Researcher: The binder, a nanobody, covers a mostly helical patch and its adjoining loops on a bacterial YdhG-like domain-containing protein.

The target sequence: MAKNKTIPTKNSVADFLAGVADPGRRADCIRLAEIMTKETGYEPEMWGTAIVGFGSYDYKYESGHEGSAPLVAFSPRSNAISLYTSIESEEREQLREQLGKHKSGKGCIYISKLSDVNQPVLEKLIKASVKHLRKKYPAPGK

The starting nanobody: QVQLVESGGGLVQAEGSLRLSCLVSGDVVDVLFLGWYRQAPGKQREFVARIFGSGATQYADSVRGRFTISKDNSKKTLYLQMGSLQPEDTAVYYCRLGLGGDYWGQGTQVTVSS

The predicted pose of the binder on its target:
Amino acid sequence: MAKNKTIPTKNSVADFLAGVADPGRRADCIRLAEIMTKETGYEPEMWGTAIVGFGSYDYKYESGHEGSAPLVAFSPRSNAISLYTSIESEEREQLREQLGKHKSGKGCIYISKLSDVNQPVLEKLIKASVKHLRKKYPAPGK
Amino acid sequence: QVQLVESGGGLVQAEGSLRLSCLVSGDVVDVLFLGWYRQAPGKQREFVARIFGSGATQYADSVRGRFTISKDNSKKTLYLQMGSLQPEDTAVYYCRLGLGGDYWGQGTQVTVSS
């Protein structure tokens, strides 16, 4: 079985976020980490070189390929912050529509700044994503 | 550069109280939270309580209503007030600083006798 190379690392989240040039985006990232830690109960960890992830789940595709992914995550970009909430459901889409100013891609939400976002809706979206993934992929030993 | 030193552990009878302290020294930047974790013999380390930079707090369900986390920024000290202690609270309690790397204290033993 091929192993997924995107797994948690021991690299410092603090060092990574310190490298975010825009002070406002850096502050937003710290605030996002607080929100995600509170809503998930997991501390932030680096996934690869650029993703700050919270919790994890193991998956296996029909092809036999397996790996791990964070339950929720974010990644600061040069002009935006990517949010990774990876459920596909009617509930998620309804919450996303109420989120405030953002752009959407496959499995990804892009925001310019956290102040553009309705924080209670973001919290609900994170909770819904975690609940869905935990139902589909229960934590090991639980 | 950052050190965390716990104190205040000891032996206490069930239904008793203890207050744990954690002295934070060094240059602390980009703190997400300060918190307490515990590890009982033969078990994995588990979350107990944390306090975020915003002042918000979070507790494990097993301690909600019995334990109170607080901090005194002038003394650079994190506290855990533990009340209504039970034998299942017996563990080594660790202070943790989040986001600032792998910062843990050495731990302080809490033993609750029945």
């Amino acid at each position: 079985m091929a192993k997924n190379k995107t797994i948690p690392t021991k690299n410092s989240v603090a060092d990574f976020l310190a490298g975010v040039a825009d002070p406002g985006r850096r502050a937003d990232c710290i605030r996002l980490a607080e929100i995600m830690t509170k809503e998930t109960g997991y501390e932030p960890e680096m996934w690869g070189t650029a993703i700050v992830g919270f919790g994890s789940y193991d998956y296996k595709y029909e092809s036999g390929h397996e790996g791990s992914a964070p339950l929720v995550a974010f990644s600061p970009r040069s002009n935006a912050i990517s949010l990774y909430t990876s459920i596909e459901s009617e509930e998620r889409e309804q919450l996303r529509e109420q989120l405030g100013k953002h752009k959407s891609g496959k499995g990804c939400i892009y925001i310019s700044k956290l102040s553009d976002v309705n924080q209670p809706v973001l919290e609900k979206l994170i909770k819904a994503s975690v609940k869905h993934l935990r139902k589909k992929y229960p934590a090991p030993g639980k | 550069q950052v050190q965390l030193v716990e104190s205040g552990g000891g032996l206490v009878q069930a239904e008793g109280s203890l207050r744990l302290s954690c002295l934070v020294s060094g240059d602390v930047v980009d703190v997400l939270f300060l918190g307490w974790y515990r590890q009982a013999p033969g078990k994995q380390r588990e979350f107990v309580a944390r306090i975020f930079g915003s002042g918000a707090t979070q507790y494990a369900d097993s301690v909600r209503g019995r334990f109170t986390i607080s901090k005194d920024n002038s003394k650079k000290t994190l506290y855990l007030q533990m009340g209504s202690l039970q034998p299942e609270d017996t563990a080594v309690y660790y202070c943790r600083l989040g986001l600032g790397g792998d910062y843990w204290g050495q731990g302080t033993q809490v033993t609750v006798s029945s």

Modeller: Every structure and outcome here is computed, not measured. Numbering runs sequentially along each chain, without an antibody scheme.

Researcher: Binder L99, in CDR3, packs against target V13, A14 and I30. Tell me plainly whether L99F helps or harms binding.

Modeller: Harms, by prediction. The ring keeps V13 and A14 but trades I30 for L17. A branched side chain may fit this hydrophobic patch better. Leucine stays.

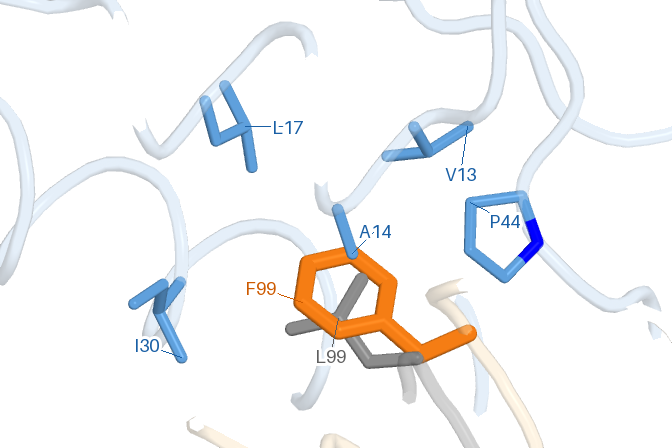
L99F beside target V13, A14, L17 and I30, with the old side chain gray, the new orange and target residues blue. In every panel, a dashed line is a polar contact in that particular model; a bond that most other predictions lack is treated as absent in the text.

Researcher: Binder R50, in CDR2, rests against target T37. Assess whether R50S damages binding.

Modeller: It does; predicted binding suffers badly, and no reliable pose emerges. Serine probably lacks the reach, and it removes a positive charge near target E43.

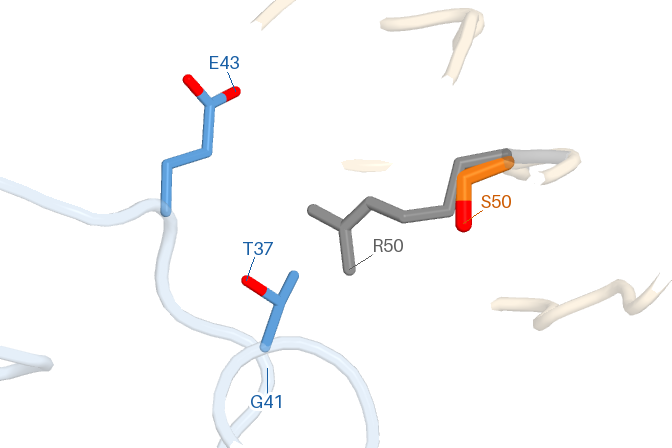
R50S with target T37, G41 and E43.

Researcher: Binder L32, in CDR1, touches target A33, E34 and P44, while binder V29, G98 and G100 make no steady contact. Does combining V29S, L32A, G98P and G100L favour binding or disfavour it?

Modeller: Favours it in the model, and this becomes the best design so far. The pose shifts. A32 just brushes target E34, P98 brushes A14, L100 packs against I30, and S29 stays free. Binder F33 moves from target E43 to E34 and T37, and binder S54 loses its hydrogen bond to E34. No single mutation can take the credit.

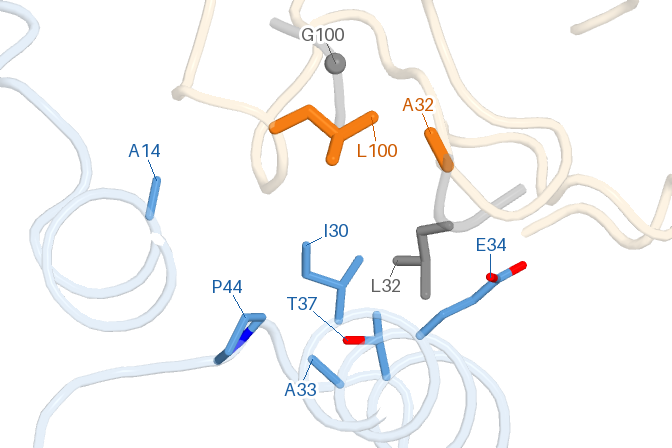
L32A and G100L with target I30, A33, E34 and P44.

Researcher: Binder A32 grazes target E34. Does A32T help or harm?

Modeller: Neither, really, as predicted. Threonine also only grazes E34, apparently adding nothing, so alanine stays.

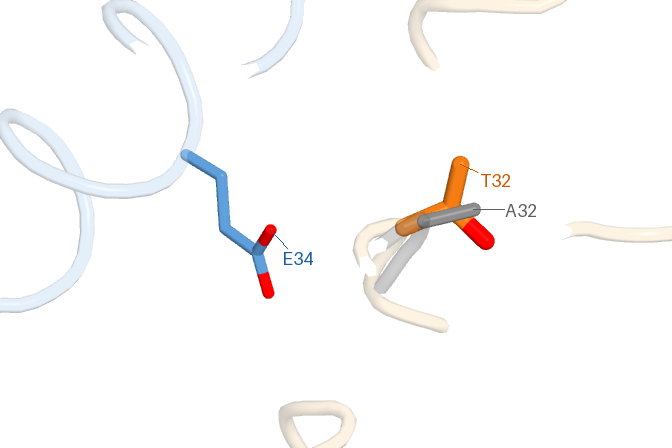
A32T with target E34.

Researcher: Take S29F, A32L, P98G and L100G. Binder S29 is free, A32 and P98 graze target E34 and A14, and L100 touches I30. Do they damage binding?

Modeller: They do; modelled binding suffers. L32 regains target A33 and P44, F29 and G98 find no partner, and G100 only skims the surface around V13. Three mutations are reversions, and binder F33 and S54 resume their starting contacts, suggesting a return to the earlier arrangement.

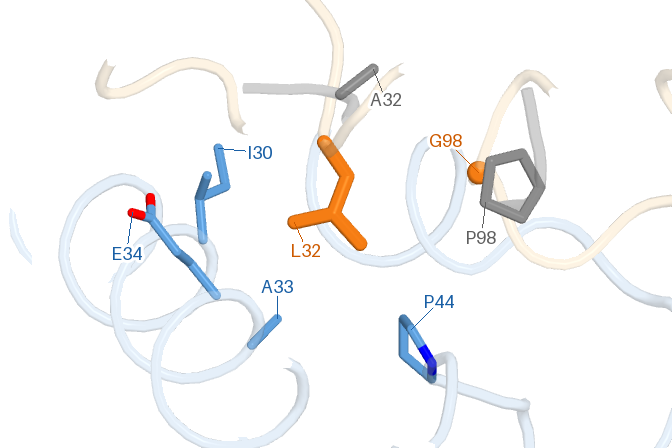
A32L and P98G with target I30, A33, E34 and P44.

Researcher: Binder F33 and F52 both touch target E34 and T37, with F52 also reaching K38. Binder L99 touches I30 and A33, and G101 grazes A14. Do F33M, F52L, L99F and G101P together favour binding?

Modeller: They strongly disfavour it in the prediction, leaving no dependable pose. Losing two rings from the helix face may matter, but the four effects can't be separated.

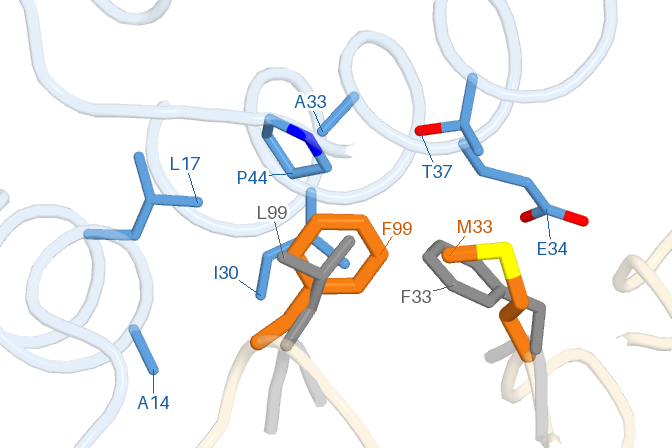
L99F and F33M with target I30, A33, E34 and T37.

Researcher: Now A32L, Q58N, P98S and D102S. Binder Q58 hydrogen-bonds to the backbone of target T37 and K38, A32 grazes E34, and P98 and D102 graze A14. Help or harm?

Modeller: Harm is predicted. The shorter N58 touches target K38 without those bonds, S98 brushes E43, and S102 loses contact. L32 again packs against A33, E34 and P44, and the pose shifts toward the starting contacts. Leucine at 32 accompanies that arrangement each time, though it is never changed alone.

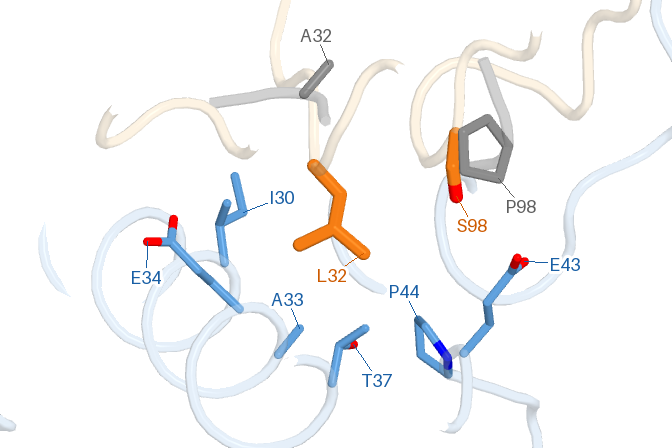
A32L and P98S with target A33, E34, E43 and P44.

Researcher: Binder F52, in CDR2, lies across target E34, T37 and K38. Assess whether F52R damages binding.

Modeller: It does, severely: the prediction finds no convincing pose. The ring probably covers the nonpolar parts of those side chains, a job ill suited to a flexible, charged arginine.

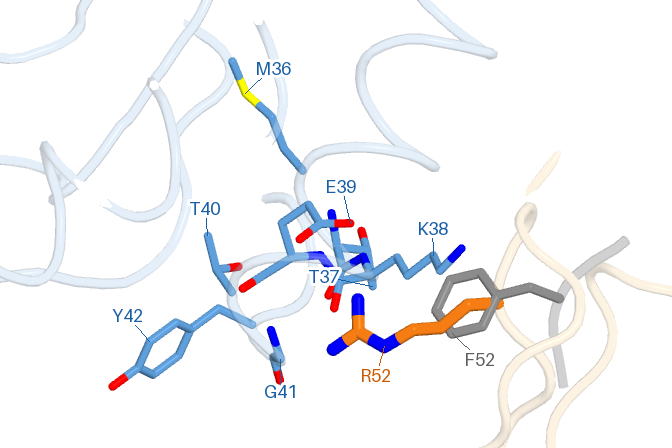
F52R with target T37, K38 and E39.

Researcher: Binder P98 only grazes target A14. Does P98G alone favour binding or disfavour it?

Modeller: Strongly disfavours it, computationally, and the pose becomes uncertain. So light a contact doesn't explain that. Proline may brace this version of CDR3, although other designs do dock with glycine there.

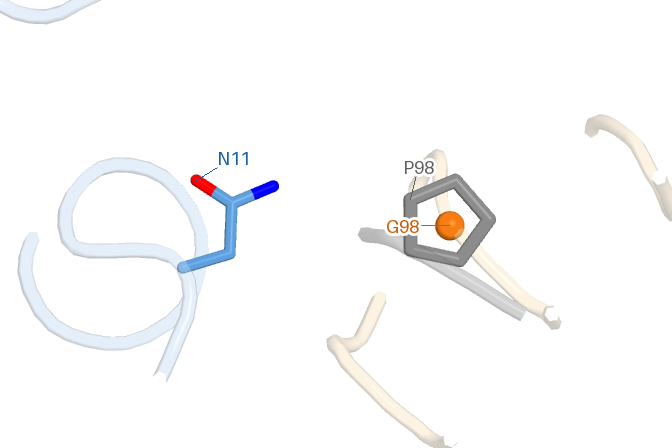
P98G with target N11.

Researcher: Binder G101 also grazes target A14. Does G101I help or harm?

Modeller: Helps, by prediction, making this the best design so far. Isoleucine still hardly touches A14, so it may act through loop shape. Binder F33 gains a backbone hydrogen bond to target E34 and packing against E43, and binder L99 trades I30 for P44. The gain comes despite binder R96 losing its salt bridge to E43 and Q58 its bond to T37.

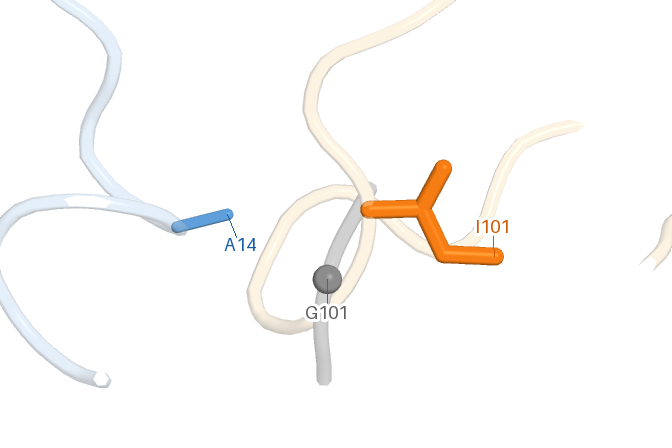
G101I with target A14.

Researcher: Consider F52K, G53H, A56K and I101F. Binder F52 covers target E34, T37 and K38, G53's backbone bonds to E34, A56 grazes K38, and I101 grazes A14. Do they damage binding?

Modeller: They do; predicted binding falls sharply, with no trustworthy pose. Two new lysines near target K38 could repel it, but no mutation is isolated.

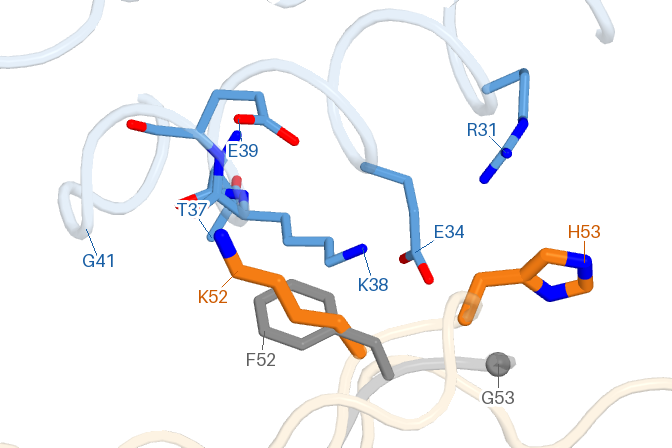
F52K and G53H with target R31, E34, T37 and K38.

Researcher: With binder F52 still on target E34, T37 and K38, does F52H favour binding or disfavour it?

Modeller: Heavily disfavours it in the model, and no clear pose remains. A ring alone seems insufficient, since histidine is smaller and more polar.

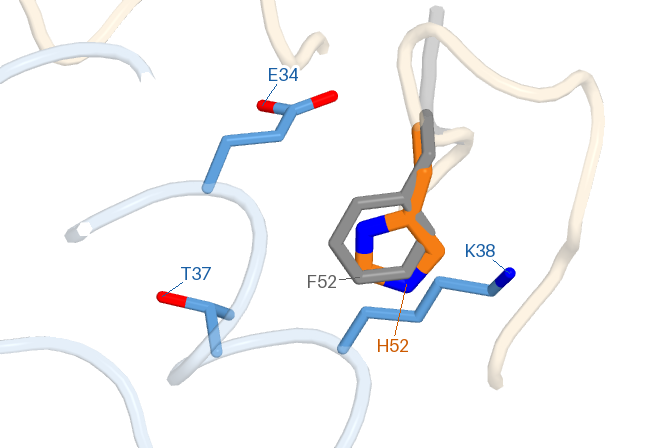
F52H with target E34, T37 and K38.

Researcher: Binder G53 hydrogen-bonds to target E34 through its backbone. Does G53S help or harm?

Modeller: Helps, in the prediction, and it joins the best design so far. Serine keeps that bond and adds another from its hydroxyl, which probably secures the carboxylate with little added bulk. Binder L99 also regains target I30.

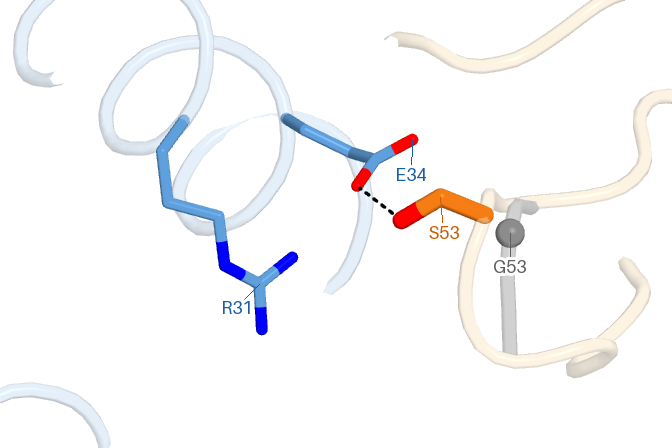
G53S with target R31 and E34.

Researcher: Next, A32H, S53Y, Q58D and D102Y. Binder A32 grazes target I30 and E34, S53 bonds to E34, Q58 to K38's backbone, and D102 to S12, close to the like-charged D15. Do these damage binding?

Modeller: They do; computed binding suffers greatly, and docking is unreliable. Three hydrogen-bonding side chains change at once, which may outweigh any relief of repulsion from target D15.

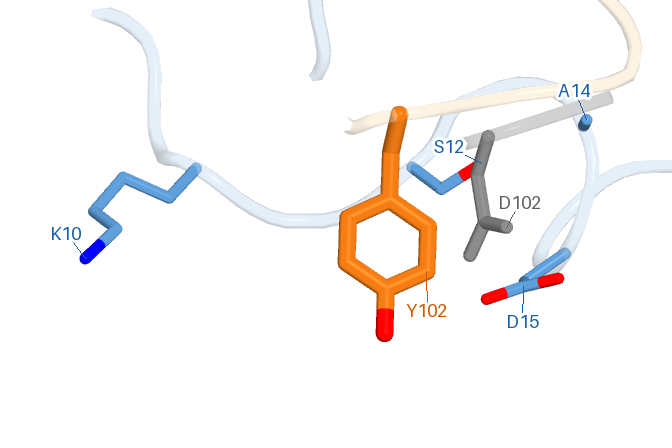
D102Y with target S12, A14 and D15.

Researcher: Binder L99 now touches target L17, I30, A33, E34 and P44. In this setting, does L99F favour binding?

Modeller: It is predicted to disfavour it strongly. The ring retains only I30 and A33. Binder P98 picks up target E43, but binder F33 loses its backbone bond to E34. Phenylalanine seems too bulky to settle as leucine does.

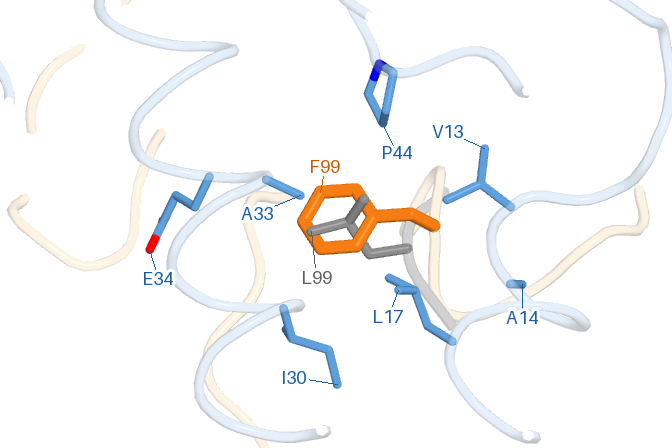
L99F with target L17, I30, A33 and P44.

Researcher: Take F33L, F52W, A56P and L99A. Binder F33 touches target E34, T37 and E43, F52 covers E34, T37 and K38, A56 meets K38, and L99 fills its hydrophobic patch. Help or harm?

Modeller: Great harm is predicted, with no credible pose. Three central packing residues change size together, so the blame can't be assigned.

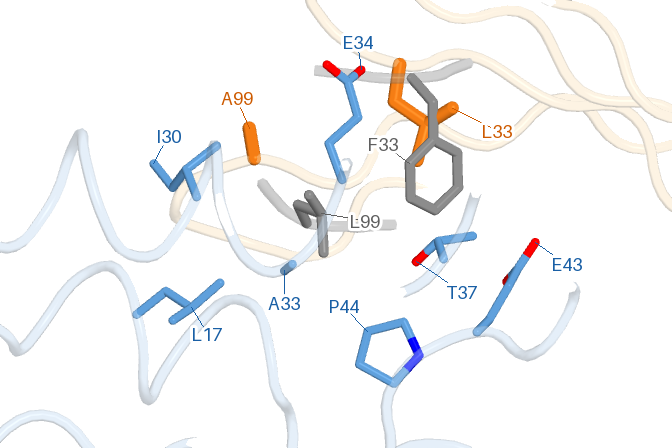
L99A and F33L with target L17, I30, E34, T37 and E43.

Researcher: Binder L99 still sits among target L17, I30, A33, E34 and P44. Assess whether L99W damages binding.

Modeller: It does; modelled binding suffers badly. Tryptophan merely brushes A14. Binder F33 loses its hold on target E34, and binder D102 its bond to S12, as though the large ring props the interface open.

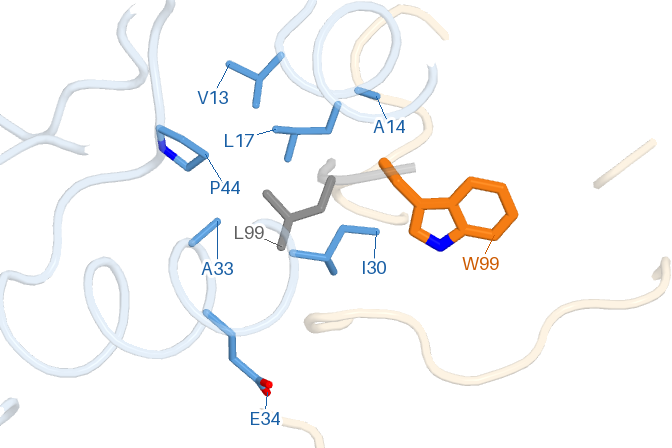
L99W with target A14, L17, I30 and P44.

Researcher: Which design is best overall?

Modeller: The one carrying V29S, L32A, G53S, G98P, G100L and G101I. Its predicted binding is far better than the start's, with a confidently modelled interface.

Its sequence: QVQLVESGGGLVQAEGSLRLSCLVSGDVSDVAFLGWYRQAPGKQREFVARIFSSGATQYADSVRGRFTISKDNSKKTLYLQMGSLQPEDTAVYYCRLPLLIDYWGQGTQVTVSS

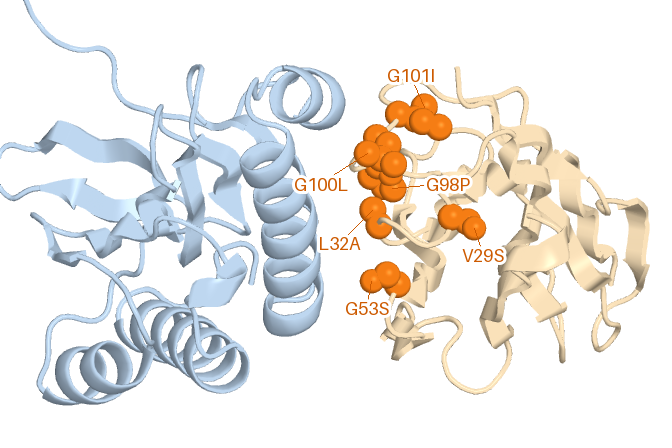
The final complex, target pale blue and binder pale orange, with side chains that differ from the start as orange spheres.

Researcher: What does this target want from a binder?

Modeller: The predictions favour leucine at binder position 99, in the patch around target L17, I30, A33 and P44, and phenylalanine at 52, across E34, T37 and K38. Target E34 takes hydrogen bonds from the small binder S53 and the backbone of F33, whose ring packs alongside. Target E43 pairs with binder R50 through a salt bridge and with framework Y37 through a hydrogen bond, while binder Q58 reaches target K38's backbone. In CDR3, P98 and I101 are favoured, probably for loop shape, and position 32 accepts alanine or threonine. The predictions argue against aromatic rings at 99, polar or charged replacements at 52, serine at 50, and glycine at 98 in the revised loop.